# Fitting a nanobody to a STAS domain

How does a nanobody grip a surface where greasy side chains, charges and exposed backbone lie side by side? That is the problem posed by this site on a STAS domain-containing protein from Peterkaempfera, where helices meet loops. Covering nonpolar surface is generally favorable, but polar groups buried along the way need partners, and everything has to fit.

The target sequence: MKTLLRRSAEPPEPVYQDGLLQVVRTGHTGRLALRGDVDASNVNRLAGVLSAEARRPADPQGGPGSLHLELSDLEFMDVGGCRLLVHTALALFGDGERRLVLHGLAPHLRRVMRVVGWDRTPGLDIVLDGPYGFPTPSAH

The starting nanobody (VHH): QVQLQESGGGLVQAGGSLRLSCAASGNISSDSVMGWYRQAPGKEREFVAAILTDTKTVYADSVKGRFTISRDNAKNTVYLQMNSLKPEDTAVYYCASIFDLYWGQGTQVTVSS

Predicted structure:
């Protein structure tokens, strides 16, 4: 657990911030927390942030690893944001079968993903380790 | 409105090959992420392959190395070349515009042992 900074003298420097969205690295490379809102005003910038993080080595002697997103503090995400996450998962899976792991995705967003069939995207894992506590149906 | 029509299915012996085609009509972008899914009797629909807008391709583990997805933008058509077919590849194969949520009607592929 390094997703919550307890005694830091200063907060971690955000990898990206605008008036709606903050993205911070929470511990090791490949773990990001998204806080606030994702909509059309920032989705393309977020795409660049995720792509850049996916390129960073997870291990100094290895290649890039899986990407983990902590979404417990994400207050809003529109369908374009959901599409970005699914596209990111497909791209990661096509590059060495890496995975995009979503932590704390809100139940209504999980339902949207299921209705449109995106929850079964190869490389996408939707896990229930946040405050919502519902099992993820068949996500991979 | 977009319509997707699969063709090229049929009966083939194990070890054989088939090429599926997916012709798109209507206003589908050449940058659309296109894919193939399949559904065997009594099973859930599963992902087979996708071609992203930048010509990157993605495959399910079960078909990697045997299947190839490709795209001909001039013909507005996506292909699935299926080699070294196995009985477990038997399914109805569906073409999809993944993010626009258009689906074809499906084409049956049957692989006999």
């Amino acid at each position: 657990m390094k997703t919550l900074l307890r005694r830091s003298a200063e907060p971690p420097e955000p990898v990206y911030q605008d008036g709606l969205l903050q993205v911070v690295r929470t511990g090791h490379t490949g773990r990001l927390a998204l806080r606030g809102d994702v909509d059309a005003s920032n989705v393309n910038r977020l795409a660049g942030v995720l792509s850049a993080e996916a390129r960073r080595p997870a291990d100094p002697q290895g290649g890039p690893g899986s990407l983990h997103l902590e979404l417990s503090d994400l207050e809003f995400m529109d369908v374009g944001g959901c599409r970005l996450l699914v596209h990111t998962a497909l791209a990661l899976f096509g590059d060495g079968e890496r995975r995009l792991v979503l932590h704390g995705l809100a139940p209504h967003l999980r339902r949207v993903m299921r209705v449109v069939g995106w929850d079964r995207t190869p490389g996408l894992d939707i896990v229930l380790d946040g405050p919502y506590g519902f099992p993820t149906p068949s996500a991979h | 409105q977009v319509q997707l029509q699969e063709s090229g299915g049929g009966l083939v012996q194990a070890g054989g090959s088939l090429r599926l085609s997916c012709a798109a009509s209507g206003n589908i972008s050449s940058d659309s992420v296109m894919g193939w899914y399949r559904q065997a009797p009594g099973k859930e629909r599963e992902f087979v392959a996708a071609i992203l807008t930048d010509t990157k391709t993605v495959y399910a583990d079960s078909v990697k190395g045997r299947f190839t997805i490709s795209r001909d933008n001039a013909k507005n058509t996506v292909y699935l070349q299926m080699n070294s077919l196995k009985p477990e590849d038997t399914a109805v194969y569906y073409c999809a515009s993944i993010f626009d949520l258009y689906w074809g009607q499906g084409t049956q592929v049957t692989v006999s042992s």

Residues are numbered sequentially along each chain, not by an antibody scheme. All structures and outcomes here are predictions from a model, untested by experiment.

On the target, R83, V86, H87, L90, F93, G94 and V116 lie in helices, while E97, G117, W118 and R120 through P122 lie in loops. The starting binder meets them with CDR3, CDR2 and part of its framework, where E44 and K64 form salt bridges with the target's R120 and E97, respectively.

Each variant carries one swap in the binder and is compared with the reference, the best design so far. At first, that is the starting nanobody.

## F99->N

Does F99->N affect how the binder holds the target? It seems to: predicted binding weakens.

In the reference, this CDR3 phenylalanine lies against the target's R83, V86, H87, L90 and W118. With asparagine, the model cannot place the binder with confidence, so there are no new contacts to read. A small polar amide is probably a poor match for a patch with so much nonpolar surface. F99 stays.

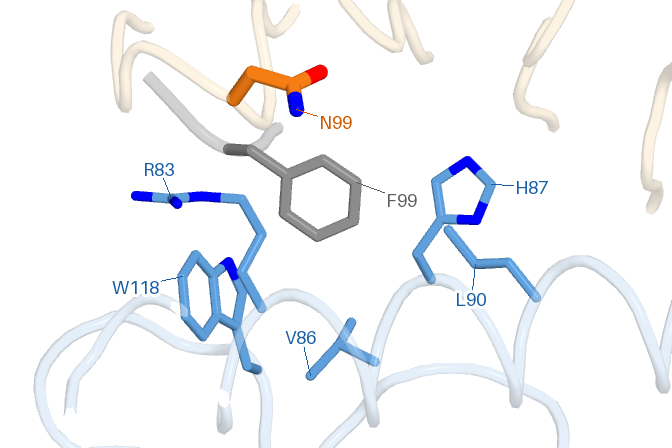
F99->N, with the variant laid onto the earlier design's pose, shows the old side chain in gray, the new one in orange and the target's R83, V86, H87, L90 and W118 in blue. Each close-up shows one of several predicted models, with close polar atoms joined by dashes; only those that persist from model to model count as bonds in the text.

## V58->S

Does the V58->S variant show enhanced affinity over the reference? No, its predicted affinity is comparable.

The binder's V58, in CDR2, rests on the target's F93. Serine gives up that contact and instead hydrogen-bonds to the backbone of the target's L90 and G94. The polar gain may roughly cancel the nonpolar loss, and the reference keeps its valine.

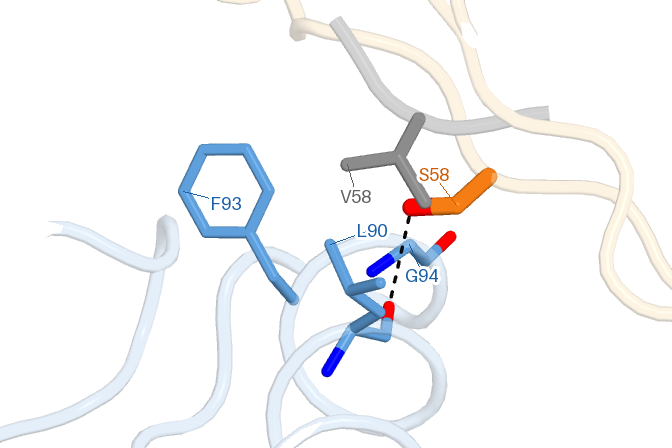
V58->S beside the target's L90, F93 and G94.

## I98->M

Is binding increased, decreased or unchanged by I98->M? Decreased, according to the prediction.

The binder's I98, in CDR3, makes a backbone hydrogen bond with the target's W118. Methionine has the same backbone atoms, yet the variant has no reliable docking position. One possibility is that isoleucine, which branches close to the main chain, steadies the loop in a way that flexible methionine does not. The swap is dropped.

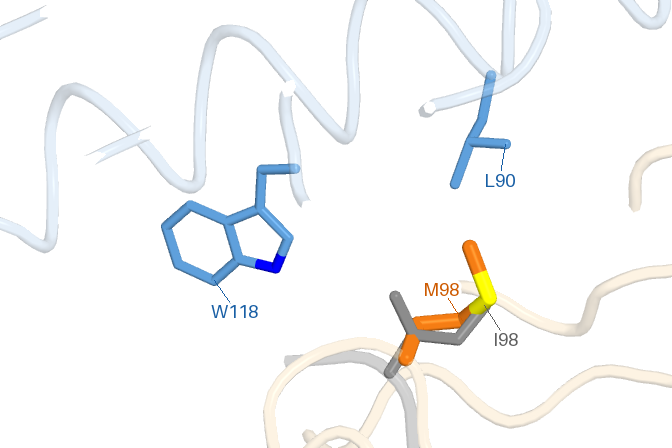
I98->M near the target's L90 and W118.

## F99->L

Does F99->L hurt or help binding? It helps, in the model.

Phenylalanine touches the target's R83, V86, H87, L90 and W118. Leucine keeps R83, V86 and H87, lets go of L90 and W118, and gains a backbone hydrogen bond with R83. Unlike asparagine, it remains nonpolar, and its smaller size may let CDR3 settle closer to the helix. Fit appears to matter more here than reach. This variant becomes the reference.

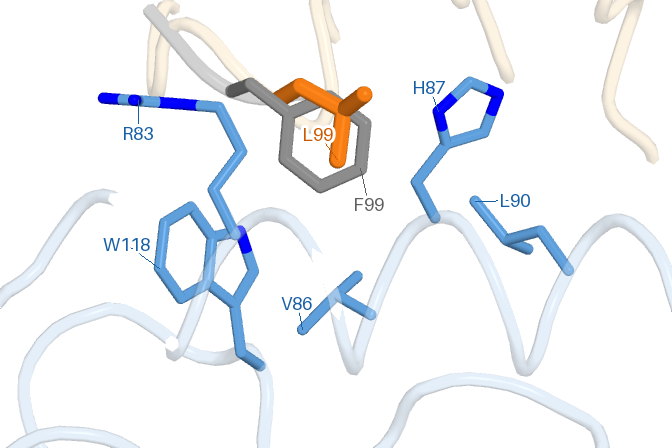
F99->L among the target's R83, V86, H87, L90 and W118.

## L101->H

What would you expect from L101->H? Expect weaker binding, most likely.

The binder's L101, also in CDR3, leans on the target's V116 and W118. Histidine keeps only the V116 contact. Its rigid, polar ring takes up room without finding a hydrogen-bond partner on the target, which could explain the setback. The reference is unchanged.

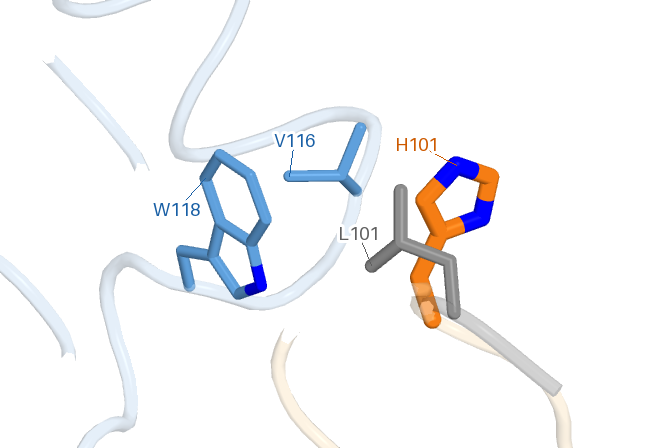
L101->H next to the target's V116 and W118.

## V33->P

Does V33->P undermine what the reference already does well? No, it is predicted to build on it.

Valine at this CDR1 position only grazes the target's L90, whereas proline sits snugly against it. Proline's compact nonpolar ring suits a leucine neighbor, and by restricting the backbone it may also help hold the loop in place. The swap is kept, so the reference now carries V33->P/F99->L.

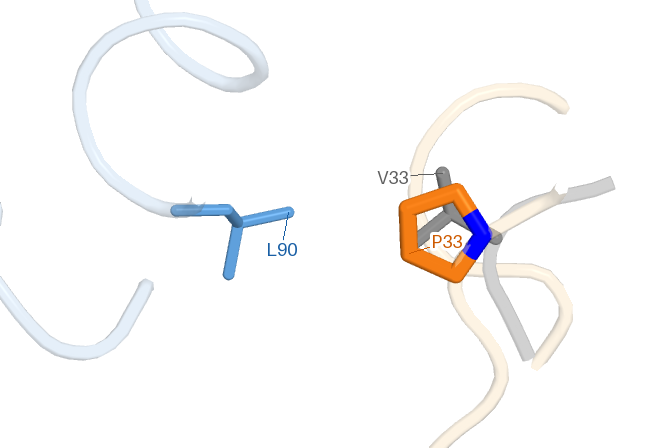
V33->P beside the target's L90.

## L99->F

Does L99->F, which restores the original residue, affect binding? It seems to: predicted binding weakens sharply.

The binder's L99 contacts the target's R83, V86 and H87 and has its backbone hydrogen bond with R83. With phenylalanine back, no dependable model of the complex emerges. The starting design does accommodate this ring, and the variant differs from it only by P33. Both binder positions can reach the target's L90, so proline may leave less room for the ring. L99 stays.

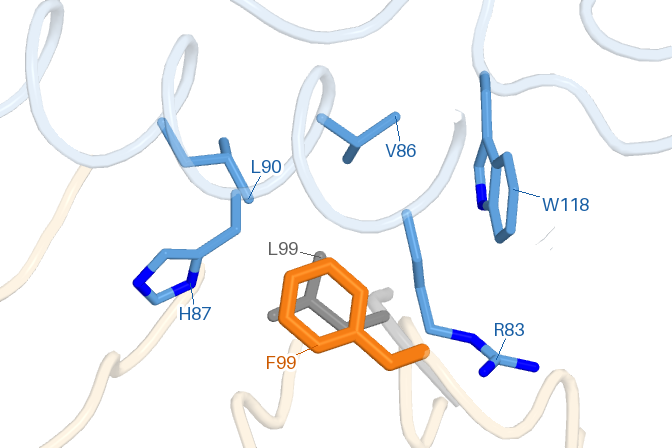
L99->F among the target's R83, V86, H87, L90 and W118.

## L52->R

Does the L52->R variant show enhanced affinity over the reference? No, its predicted affinity is greatly diminished.

The binder's L52, in CDR2, starts out against the target's A91 and in the current reference lies against L90. With arginine, the binder's placement becomes uncertain. A long, charged side chain is costly to strip of water, and a leucine neighbor probably offers little in return. The swap is discarded.

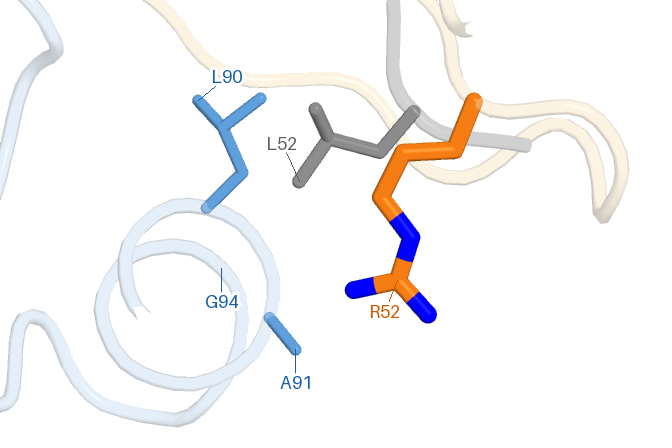
L52->R near the target's L90, A91 and G94.

## I98->L

Is binding increased, decreased or unchanged by I98->L? The model has it decreased.

By now the binder's I98 touches the target's L90 as well as making its backbone hydrogen bond with W118. Leucine preserves both, so the contacts do not explain the decline. Like methionine, it lacks isoleucine's branch next to the backbone, which hints that shape matters here. I98 remains.

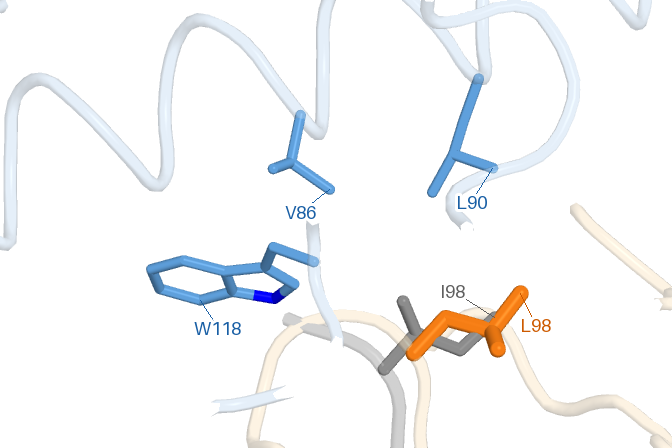
I98->L with the target's V86, L90 and W118.

## L101->G

Does L101->G hurt or help binding? It is predicted to help, and by a large margin.

Glycine, having no side chain, only brushes the target's V116 and W118, where leucine makes firm contact. The gains come elsewhere. The binder's framework Y37 now meets the target's R120, its L99 reaches L90, and its framework W103 hydrogen-bonds to the backbone of V116.

A plausible reading is that a bulky residue at position 101, whether leucine or histidine, holds the surrounding surfaces apart. Glycine clears the space and may also let CDR3 bend more freely. The reference becomes V33->P/F99->L/L101->G.

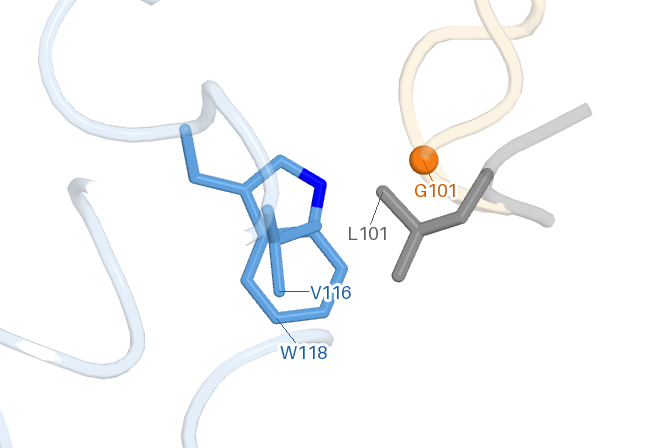
L101->G next to the target's V116 and W118.

## I98->W

What would you expect from I98->W? Expect much weaker binding, in all likelihood.

The binder's I98 still touches the target's L90 and bonds through its backbone to W118. With tryptophan, the model finds no convincing way to seat the binder. The broad indole ring may simply be too big. All three replacements tried here are hydrophobic and all fare worse, so greasiness alone does not seem to be enough. Isoleucine is retained.

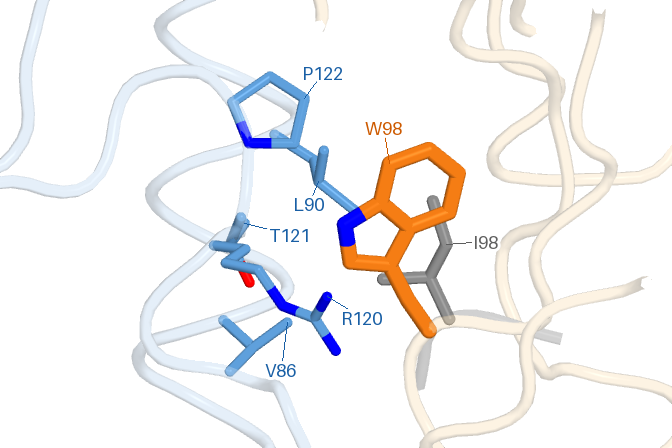
I98->W amid the target's V86, L90, R120, T121 and P122.

## K56->V

Does K56->V undermine what the reference already does well? Yes, it is predicted to weaken binding.

In the reference, the binder's CDR2 residue K56 lies against the target's G94 and hydrogen-bonds to its backbone. Valine keeps the touch but loses the bond. Glycine leaves the main chain exposed, and lysine's long arm and amino tip seem better suited to it than a short hydrocarbon. K56 stays.

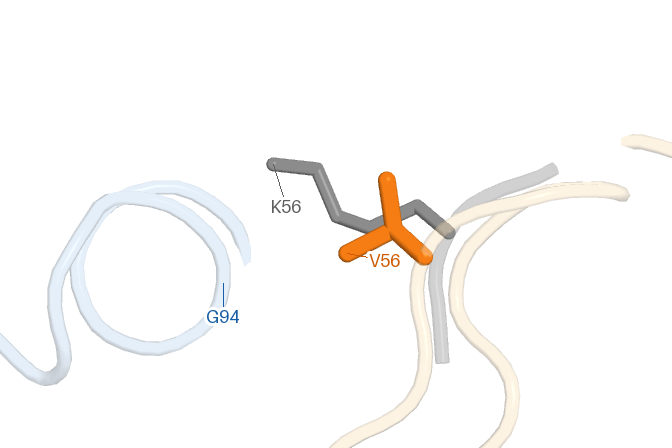
K56->V beside the target's G94.

## K56->T

Does K56->T affect how the binder holds the target? It seems to: computed binding falls steeply.

Threonine has a hydroxyl that could in principle replace lysine's hydrogen bond to the target's G94, but the modelled complex is too uncertain to show any contacts. Threonine and valine are both short and uncharged, so reach or charge may be what they lack. Why threonine does so poorly is unclear. The reference keeps its lysine.

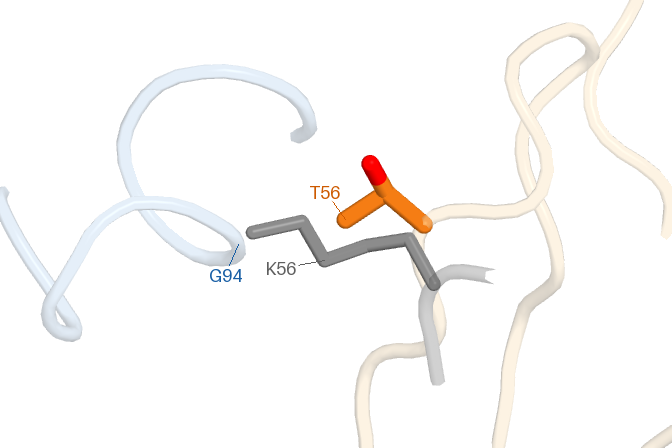
K56->T beside the target's G94.

## L52->Q

Does the L52->Q variant show enhanced affinity over the reference? No, the prediction is for far lower affinity.

Glutamine keeps leucine's contact with the target's L90 and adds a hydrogen bond to H87, but the whole binder shifts. Its Y37 gains a hydrogen bond to the backbone of the target's R120, while its F47 meets F93 and its V58 meets L90. Meanwhile, the binder's E44 loses both its contact and its salt bridge with R120, and K56 loses its bond to G94.

Those losses appear to outweigh the gains. Together with the arginine result, this suggests that a nonpolar residue at position 52 helps keep the binder seated. L52 remains.

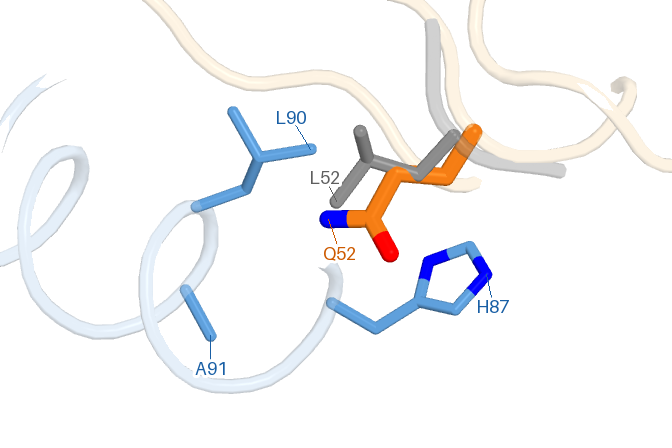
L52->Q, with the old binder laid onto the new pose, near the target's H87, L90 and A91.

## L99->M

Is binding increased, decreased or unchanged by L99->M? Decreased, and the predicted drop is large.

Methionine retains leucine's backbone hydrogen bond with the target's R83 and its contacts with R83, V86 and H87, but no longer reaches L90. That loss alone may not account for so large a change. Leucine's forked end could fill the patch better than a flexible, unbranched chain. The swap is not kept.

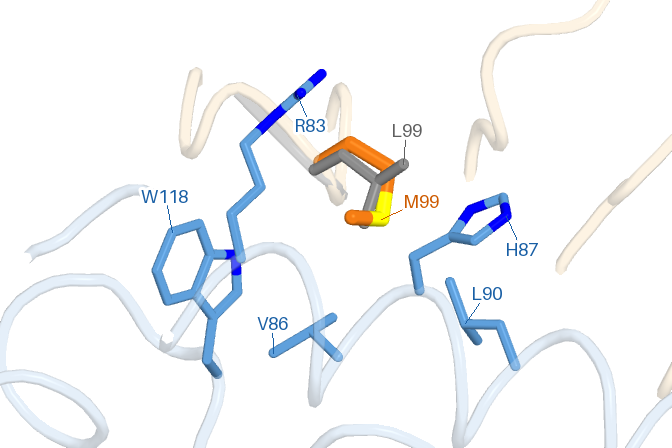
L99->M among the target's R83, V86, H87, L90 and W118.

## The final design

The best design overall carries V33->P/F99->L/L101->G. It is predicted to bind far better than the starting nanobody, and its interface is modelled with confidence.

Its sequence: QVQLQESGGGLVQAGGSLRLSCAASGNISSDSPMGWYRQAPGKEREFVAAILTDTKTVYADSVKGRFTISRDNAKNTVYLQMNSLKPEDTAVYYCASILDGYWGQGTQVTVSS

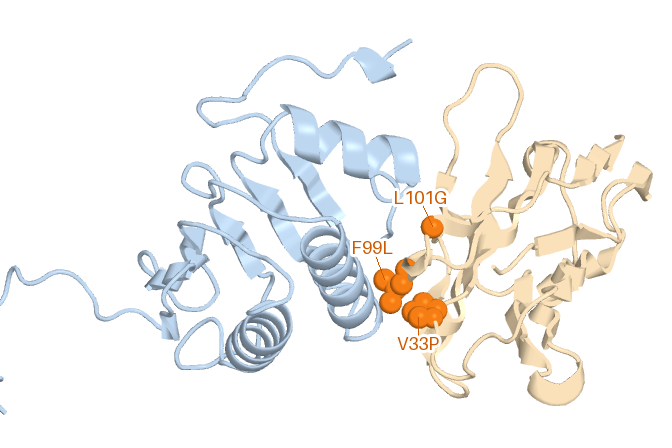
The whole final complex, with the target in pale blue, the binder in pale orange and the side chains that differ from the start as orange spheres.

## What does this target want from a binder?

The predictions favor a close-fitting, nonpolar cluster around the target's L90, made of the binder's P33, L52, I98 and L99. Each needs a particular shape: a compact ring at 33, isoleucine at 98, and leucine at 52 and 99. The backbones of I98 and L99 add hydrogen bonds with the target's W118 and R83.

At binder position 101 they favor glycine, which seems to let W103 reach the target's V116 and G117, and Y37 reach R120. At 56 they favor lysine, which bonds to the backbone of the target's G94. Position 58 is more forgiving, accepting either valine or serine.

The binder's framework also supplies E44 and K64 for salt bridges with the target's R120 and E97, and F47 against P122. Its D61 sits near the like-charged E97. None of these is varied, so their individual worth is unknown.

The predictions argue against polar or charged residues at binder position 52, short ones at 56, bulk at 101, and aromatic, unbranched or small polar replacements at 99. At 98, even isoleucine's close relatives fall short. Above all, they favor judging a swap by the whole interface, since a new hydrogen bond can come with a poorer fit and removing a side chain can bring a better one.